User: A tryptophan sits in a loop of my target, a bacterial phage P1-related protein. How does this 65-residue minibinder meet it?

Target: MECKWLPELIPCTNWAEFSTYEQLIYSIFKRDFIDSCPSFESKPVNIRREPKVDNREQAFFHVTSREYKAGEERMPDNKRCERIKWIRAFIEHYDCDPCLCESCEGIKVWEEPKGNNHRILLYFEEEDYVVVLERRDRYVLLITAYYVDYSHTKKNLLKRYNQYNKTRRT

Starting binder: QEKLIEFLKEQLKFLEKRAGHSEEFKKFEKAFEPAIKTNDKRSLRFLFNILKQLIEELKEEGYLQ

Folding the sequences together gives this model.
Amino acid sequence: MECKWLPELIPCTNWAEFSTYEQLIYSIFKRDFIDSCPSFESKPVNIRREPKVDNREQAFFHVTSREYKAGEERMPDNKRCERIKWIRAFIEHYDCDPCLCESCEGIKVWEEPKGNNHRILLYFEEEDYVVVLERRDRYVLLITAYYVDYSHTKKNLLKRYNQYNKTRRT
Amino acid sequence: QEKLIEFLKEQLKFLEKRAGHSEEFKKFEKAFEPAIKTNDKRSLRFLFNILKQLIEELKEEGYLQ
Repeated sequence: MECKWLPELIPCTNWAEFSTYEQLIYSIFKRDFIDSCPSFESKPVNIRREPKVDNREQAFFHVTSREYKAGEERMPDNKRCERIKWIRAFIEHYDCDPCLCESCEGIKVWEEPKGNNHRILLYFEEEDYVVVLERRDRYVLLITAYYVDYSHTKKNLLKRYNQYNKTRRT
Repeated sequence: QEKLIEFLKEQLKFLEKRAGHSEEFKKFEKAFEPAIKTNDKRSLRFLFNILKQLIEELKEEGYLQ
């Protein structure tokens, strides 16, 4: 089952030359978040720029790479990289109408407190992908995006979503 | 970096016996020597993460501990 708004994957065809592929997916990230920016709830979506590595913004590495241990270098993640077009698409289609796709329940959207701010999660359960935003006074900040590799993580996300909806309805 | 390459070589030999027919492992195997030759840090890090994920998949399927 595929949603019509969901962009194509951008596969890495030569794993031995990841740097060439990384330049390609960076050009897509730049188009989507630097040369233009999406809106979320009528506010612009900004990215964390510093610190830069090889003249590329911090946010780019957060959405393409994983950190397995705090303080260790992030590792490029194939499934995150392939989905580079999905981040902006999630922001633009978070309120998609599930009535138009009988086997798709749309993107699950909720908020959680994080320190003095609120994090917004855009979770597409059918495709195991999450975009995380944070509310700021005059804009929304892109925090990260990741593929959901494990069933435990999926179960945890669903519990948090369901708890949020129950609290709001009571 | 030399420690990362040595680790990858050891894991490659170990996994060849247990997962040699996997299409993902075959793709990894073909990329390994060219990546060493170019000595590209980002490519080696990318391959390391692919290998780590393959190991976790094999553990969940019961082929490894």

Reply: That is target W15, surrounded by binder K27 and A31 from helix 2 and F46, L47 and I50 from helix 3. All structures and binding effects here are computed, not measured. Each variant is built on and compared with the template, the best design so far.

User: What does K27->W/F48->Y/I50->F/Q53->Y do to the binder?

Reply: It is predicted to diminish binding sharply. In the template, binder K27 and I50 touch target W15, binder F48 touches target M75, and binder Q53 hydrogen-bonds to target D77. The added rings may crowd the interface, but the variant cannot be placed reliably.

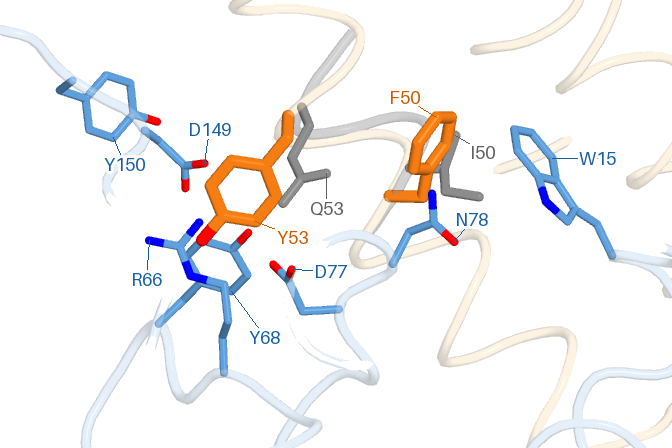
Q53->Y/I50->F laid onto the template's pose near target W15 and D77, with old side chains gray, new ones orange and target residues blue. Throughout, dashed lines are the polar contacts of just the one model drawn; the text goes by what most predictions agree on, which may be fewer bonds.

User: And K27->R/R42->K/F48->Y?

Reply: This variant is predicted to boost binding and becomes the template. Binder R27 still touches target W15 and adds a hydrogen bond to the C12 backbone. Binder K42 keeps the salt bridge to target E22 and adds one to D54, despite the positive R56 nearby. Binder Y48 reaches target Y68 as well as M75. These gains may outweigh losses elsewhere, including binder K41's salt bridge to target E73.

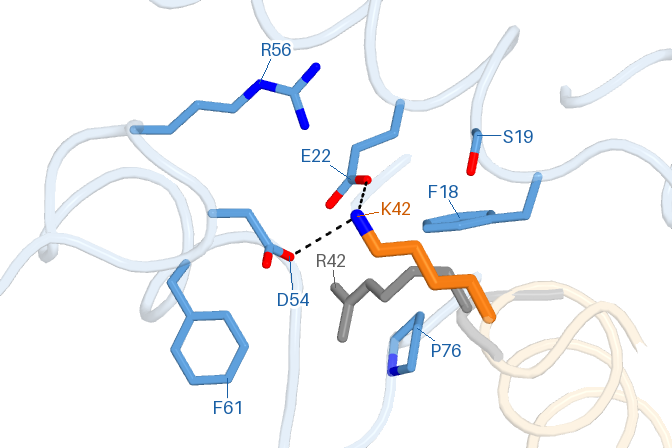
R42->K near target E22, D54 and R56.

User: What about P34->H/F46->Y/L47->T/Y48->F?

Reply: Predicted binding diminishes greatly, with no dependable placement. Binder F46 normally nestles among target C12, W15, F18, P76 and N78, while binder L47 leans on W15. An added hydroxyl and a smaller, polar threonine may suit this largely nonpolar patch poorly, though neither edit is isolated.

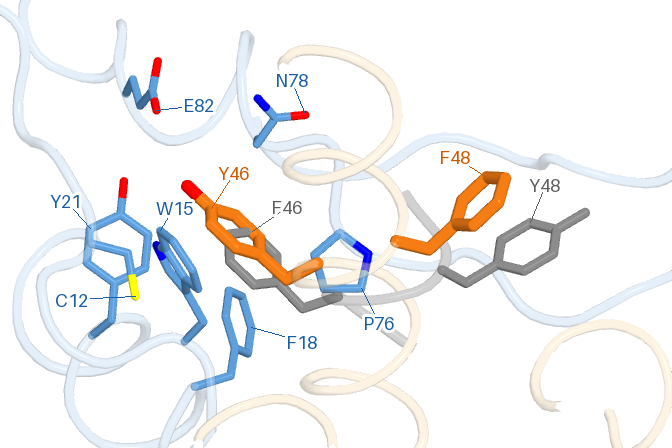
F46->Y/Y48->F with target W15, F18 and P76.

User: Q53->N alone?

Reply: It is predicted to boost binding and is carried forward. Binder Q53 rests against target K79 in the template, whereas the shorter amide only grazes target K79 and D149. The contacts do not explain the gain.

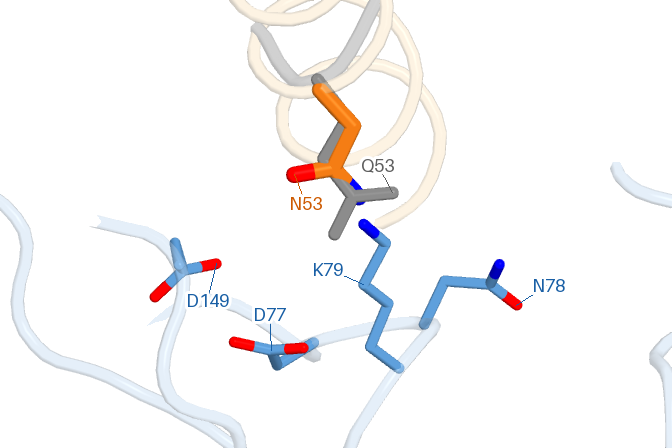
Q53->N near target K79 and D149.

User: How does S43->Y fare?

Reply: This edit is predicted to diminish binding severely. Binder S43 hydrogen-bonds to the backbone of target A16 and F18. No reliable pose emerges with tyrosine, whose ring probably cannot fit where serine tucks against the loop.

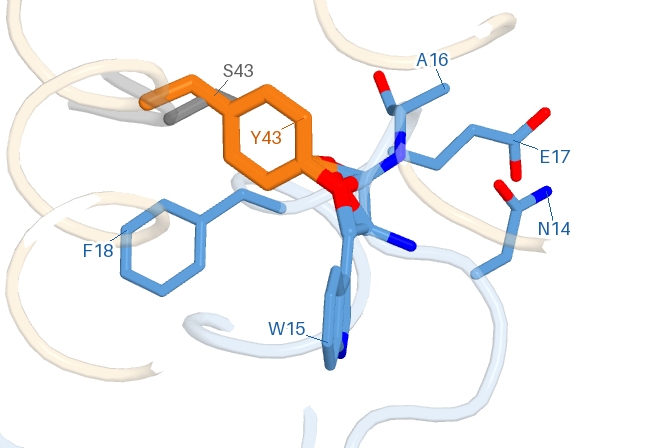
S43->Y beside target A16, E17 and F18.

User: And R27->E/N49->S?

Reply: Together they are predicted to diminish binding greatly. Binder E27 still touches target W15 but loses the C12 backbone bond, as a carboxylate cannot donate hydrogen bonds. At binder position 49, hydrogen bonds to target Y68 and the N78 backbone give way to one with the P76 backbone. Either edit could contribute.

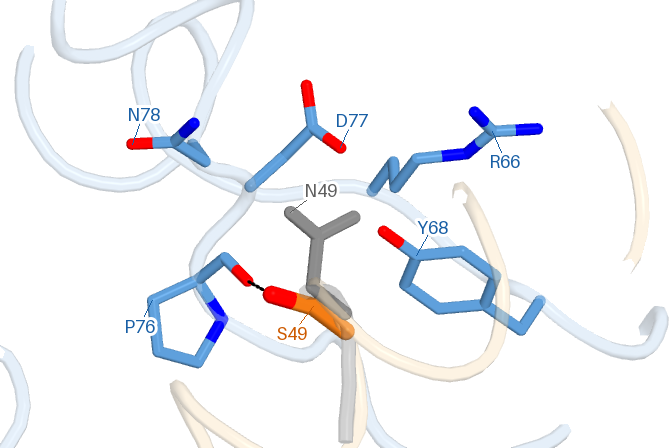
N49->S among target Y68, P76 and N78.

User: What happens with P34->E/E57->K?

Reply: The pair is predicted to boost binding, giving a new template. On helix 2, binder E34 settles against target A16, which proline only brushed, although it approaches the negative target E17. Binder position 57 loses its faint contact with target K79. Replacing proline may also steady the helix, but the edits' effects cannot be separated.

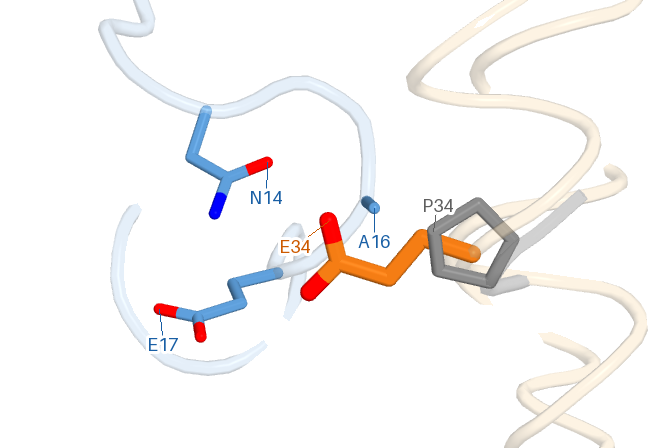
P34->E near target A16 and E17.

User: E6->K?

Reply: Predicted binding is essentially unchanged, so the template stays. Neither side chain at this helix 1 position makes lasting contact with the target.

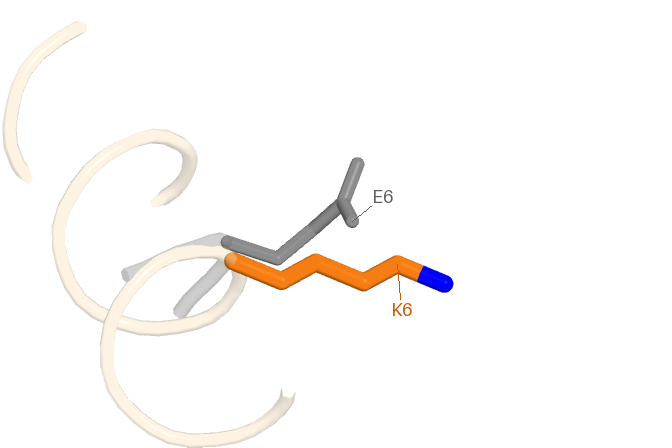
E6->K, with no target residue close enough to draw.

User: What about E16->K/E33->I/K37->R/N49->S?

Reply: This set is predicted to boost binding and joins the template. Binder positions 16, 33 and 37 have no stable target contact before or after. Binder S49 keeps asparagine's hydrogen bonds to target Y68 and the N78 backbone. Elsewhere, binder L4 gains contact with target M75, binder F46 reaches target Y21, and binder N53 hydrogen-bonds to target N78.

No single edit earns the credit. Still, serine is tolerated here, which suggests R27->E drove the earlier loss.

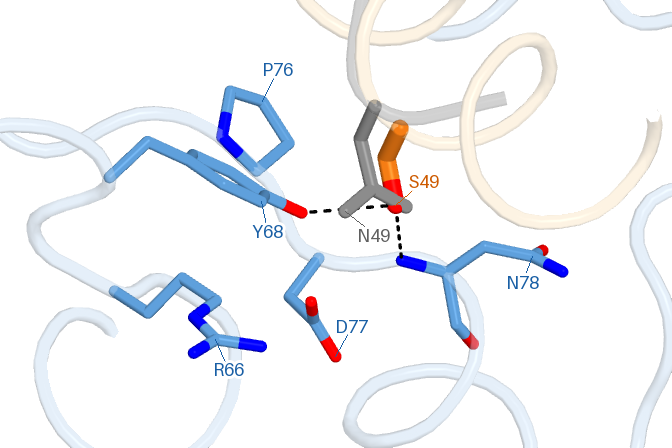
N49->S with target Y68, D77 and N78.

User: And D40->Q/K42->E/S43->E/L47->M?

Reply: Modelled binding diminishes steeply, leaving no trustworthy pose. Binder K42 had paired with target E22 and D54, and binder S43 had bonded to the target backbone from A16 to F18. Glutamates would plausibly repel those acids and fit the loop poorly, though the other edits may matter too.

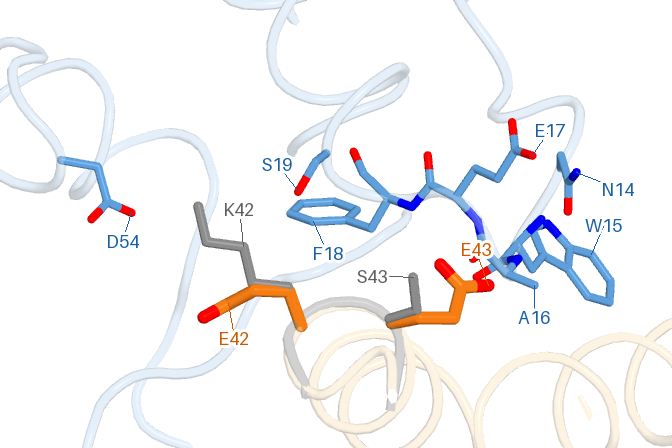
S43->E/K42->E laid onto the template's pose near target A16, F18 and D54.

User: How about E24->F/F28->V/I50->N?

Reply: It is predicted to diminish binding greatly, and the variant's placement is uncertain. Binder E24 and F28 only skim target W15, whereas binder I50 lies against target W15 and N78. Losing isoleucine's nonpolar cover for the tryptophan is a plausible cause.

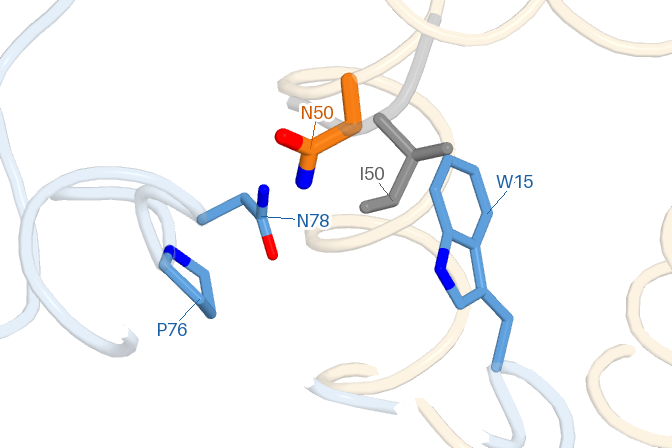
I50->N near target W15 and N78.

User: K42->E/Y48->W/I50->K?

Reply: These edits are predicted to diminish binding sharply, with no dependable pose to inspect. Judging from the template, they put an acid near target E22 and D54, a larger ring against target Y68 and M75, and a charge beside target W15. Any could be costly.

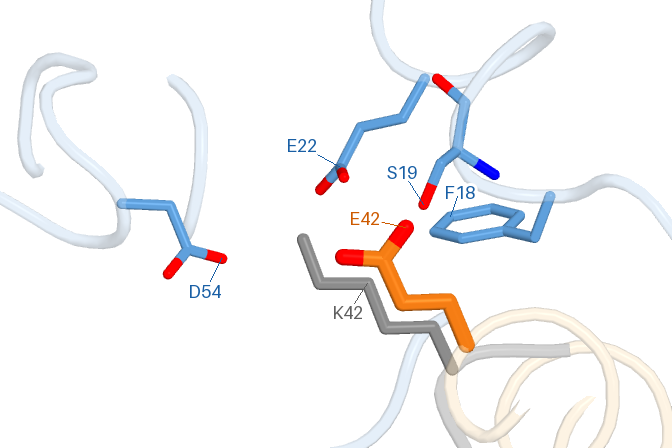
K42->E laid onto the template's pose near target E22 and D54.

User: What does R27->F/F46->L/N53->Y do?

Reply: Expected binding diminishes greatly. Binder F27 touches target W15 but loses arginine's bonds to the C12 and T13 backbone. Binder L46 no longer reaches target C12 or Y21, suggesting an underfilled pocket. Binder Y53 hydrogen-bonds to target D149 instead of N78, and the unedited binder S49 loses its hydrogen bonds.

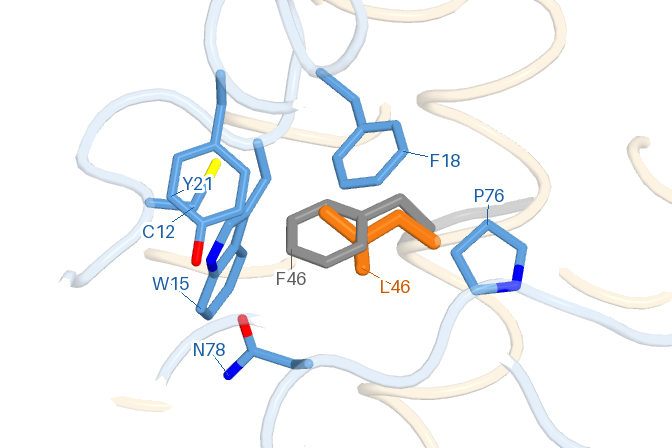
F46->L among target C12, W15, F18 and Y21.

User: And Y48->L?

Reply: Binding is predicted to hold about level, and the template keeps tyrosine. Leucine scarcely reaches target Y68 and M75, where the ring had rested, so that packing appears dispensable.

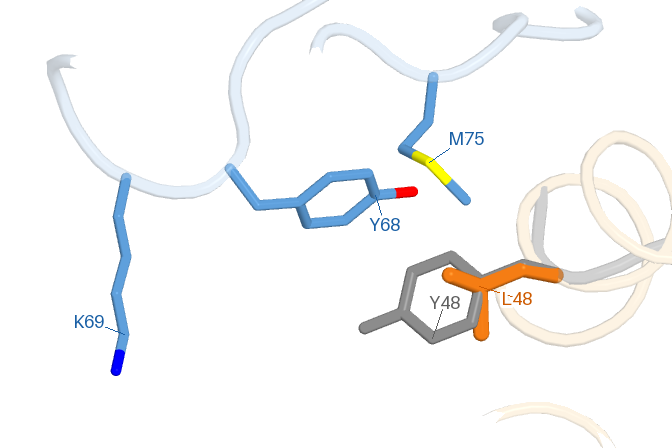
Y48->L beside target Y68 and M75.

User: K3->E?

Reply: It makes no appreciable difference to predicted binding and is not kept. This helix 1 position has no persistent target contact with either charge.

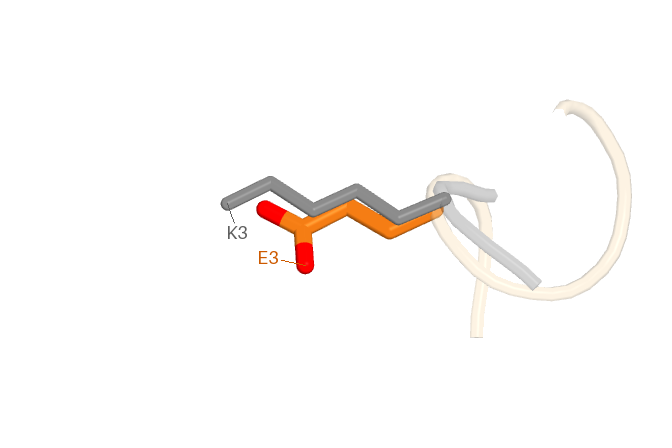
K3->E, with no target residue near enough to show.

User: What about R45->F/L47->F?

Reply: The pair is predicted to diminish binding severely. Binder F45 lies against target Y68 and M75 but gives up arginine's salt bridge to target E73 and hydrogen bond to the R74 backbone. Binder F47 still touches target W15, while binder R27 loses its bonds to the target backbone. The new packing apparently cannot replace those polar links.

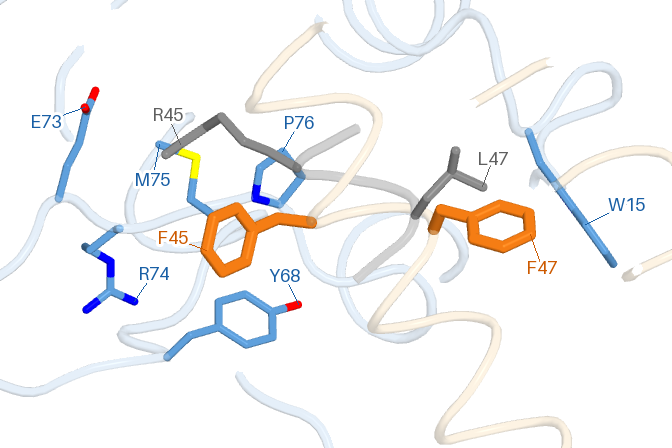
R45->F/L47->F with target W15, E73, R74 and M75.

User: Which design comes out best?

Reply: The current template: QEKLIEFLKEQLKFLKKRAGHSEEFKRFEKAFIEAIRTNDKKSLRFLYSILKNLIEKLKEEGYLQ

It carries E16->K/K27->R/E33->I/P34->E/K37->R/R42->K/F48->Y/N49->S/Q53->N/E57->K, which together are predicted to boost binding greatly over the start, with a confidently modelled interface.

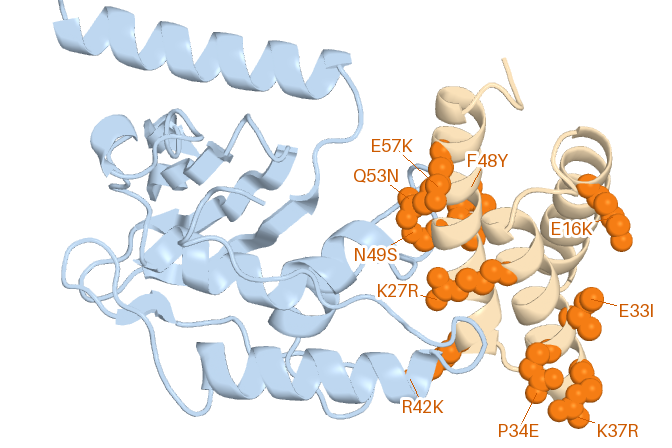
The final complex, with the target pale blue, the binder pale orange and side chains that differ from the start as orange spheres.

User: So what does this target want from a binder?

Reply: The predictions favor a nonpolar core on helix 3, with binder F46 filling the pocket beside target W15 and binder L47 and I50 covering that tryptophan. Around it, they favor hydrogen-bond donors facing the target's backbone: arginine at binder position 27, a small serine at 43, and serine or asparagine at 49. Positive binder K42 and R45 complement target E22, D54 and E73. Binder position 53 prefers asparagine to glutamine, while 48 accepts tyrosine or leucine.

They disfavor bulk at binder position 43, acids at 27 and 42, polar side chains at 50, and replacing F46 or R45. Of these warnings, only the first rests on an isolated edit; the others are inferred from combinations.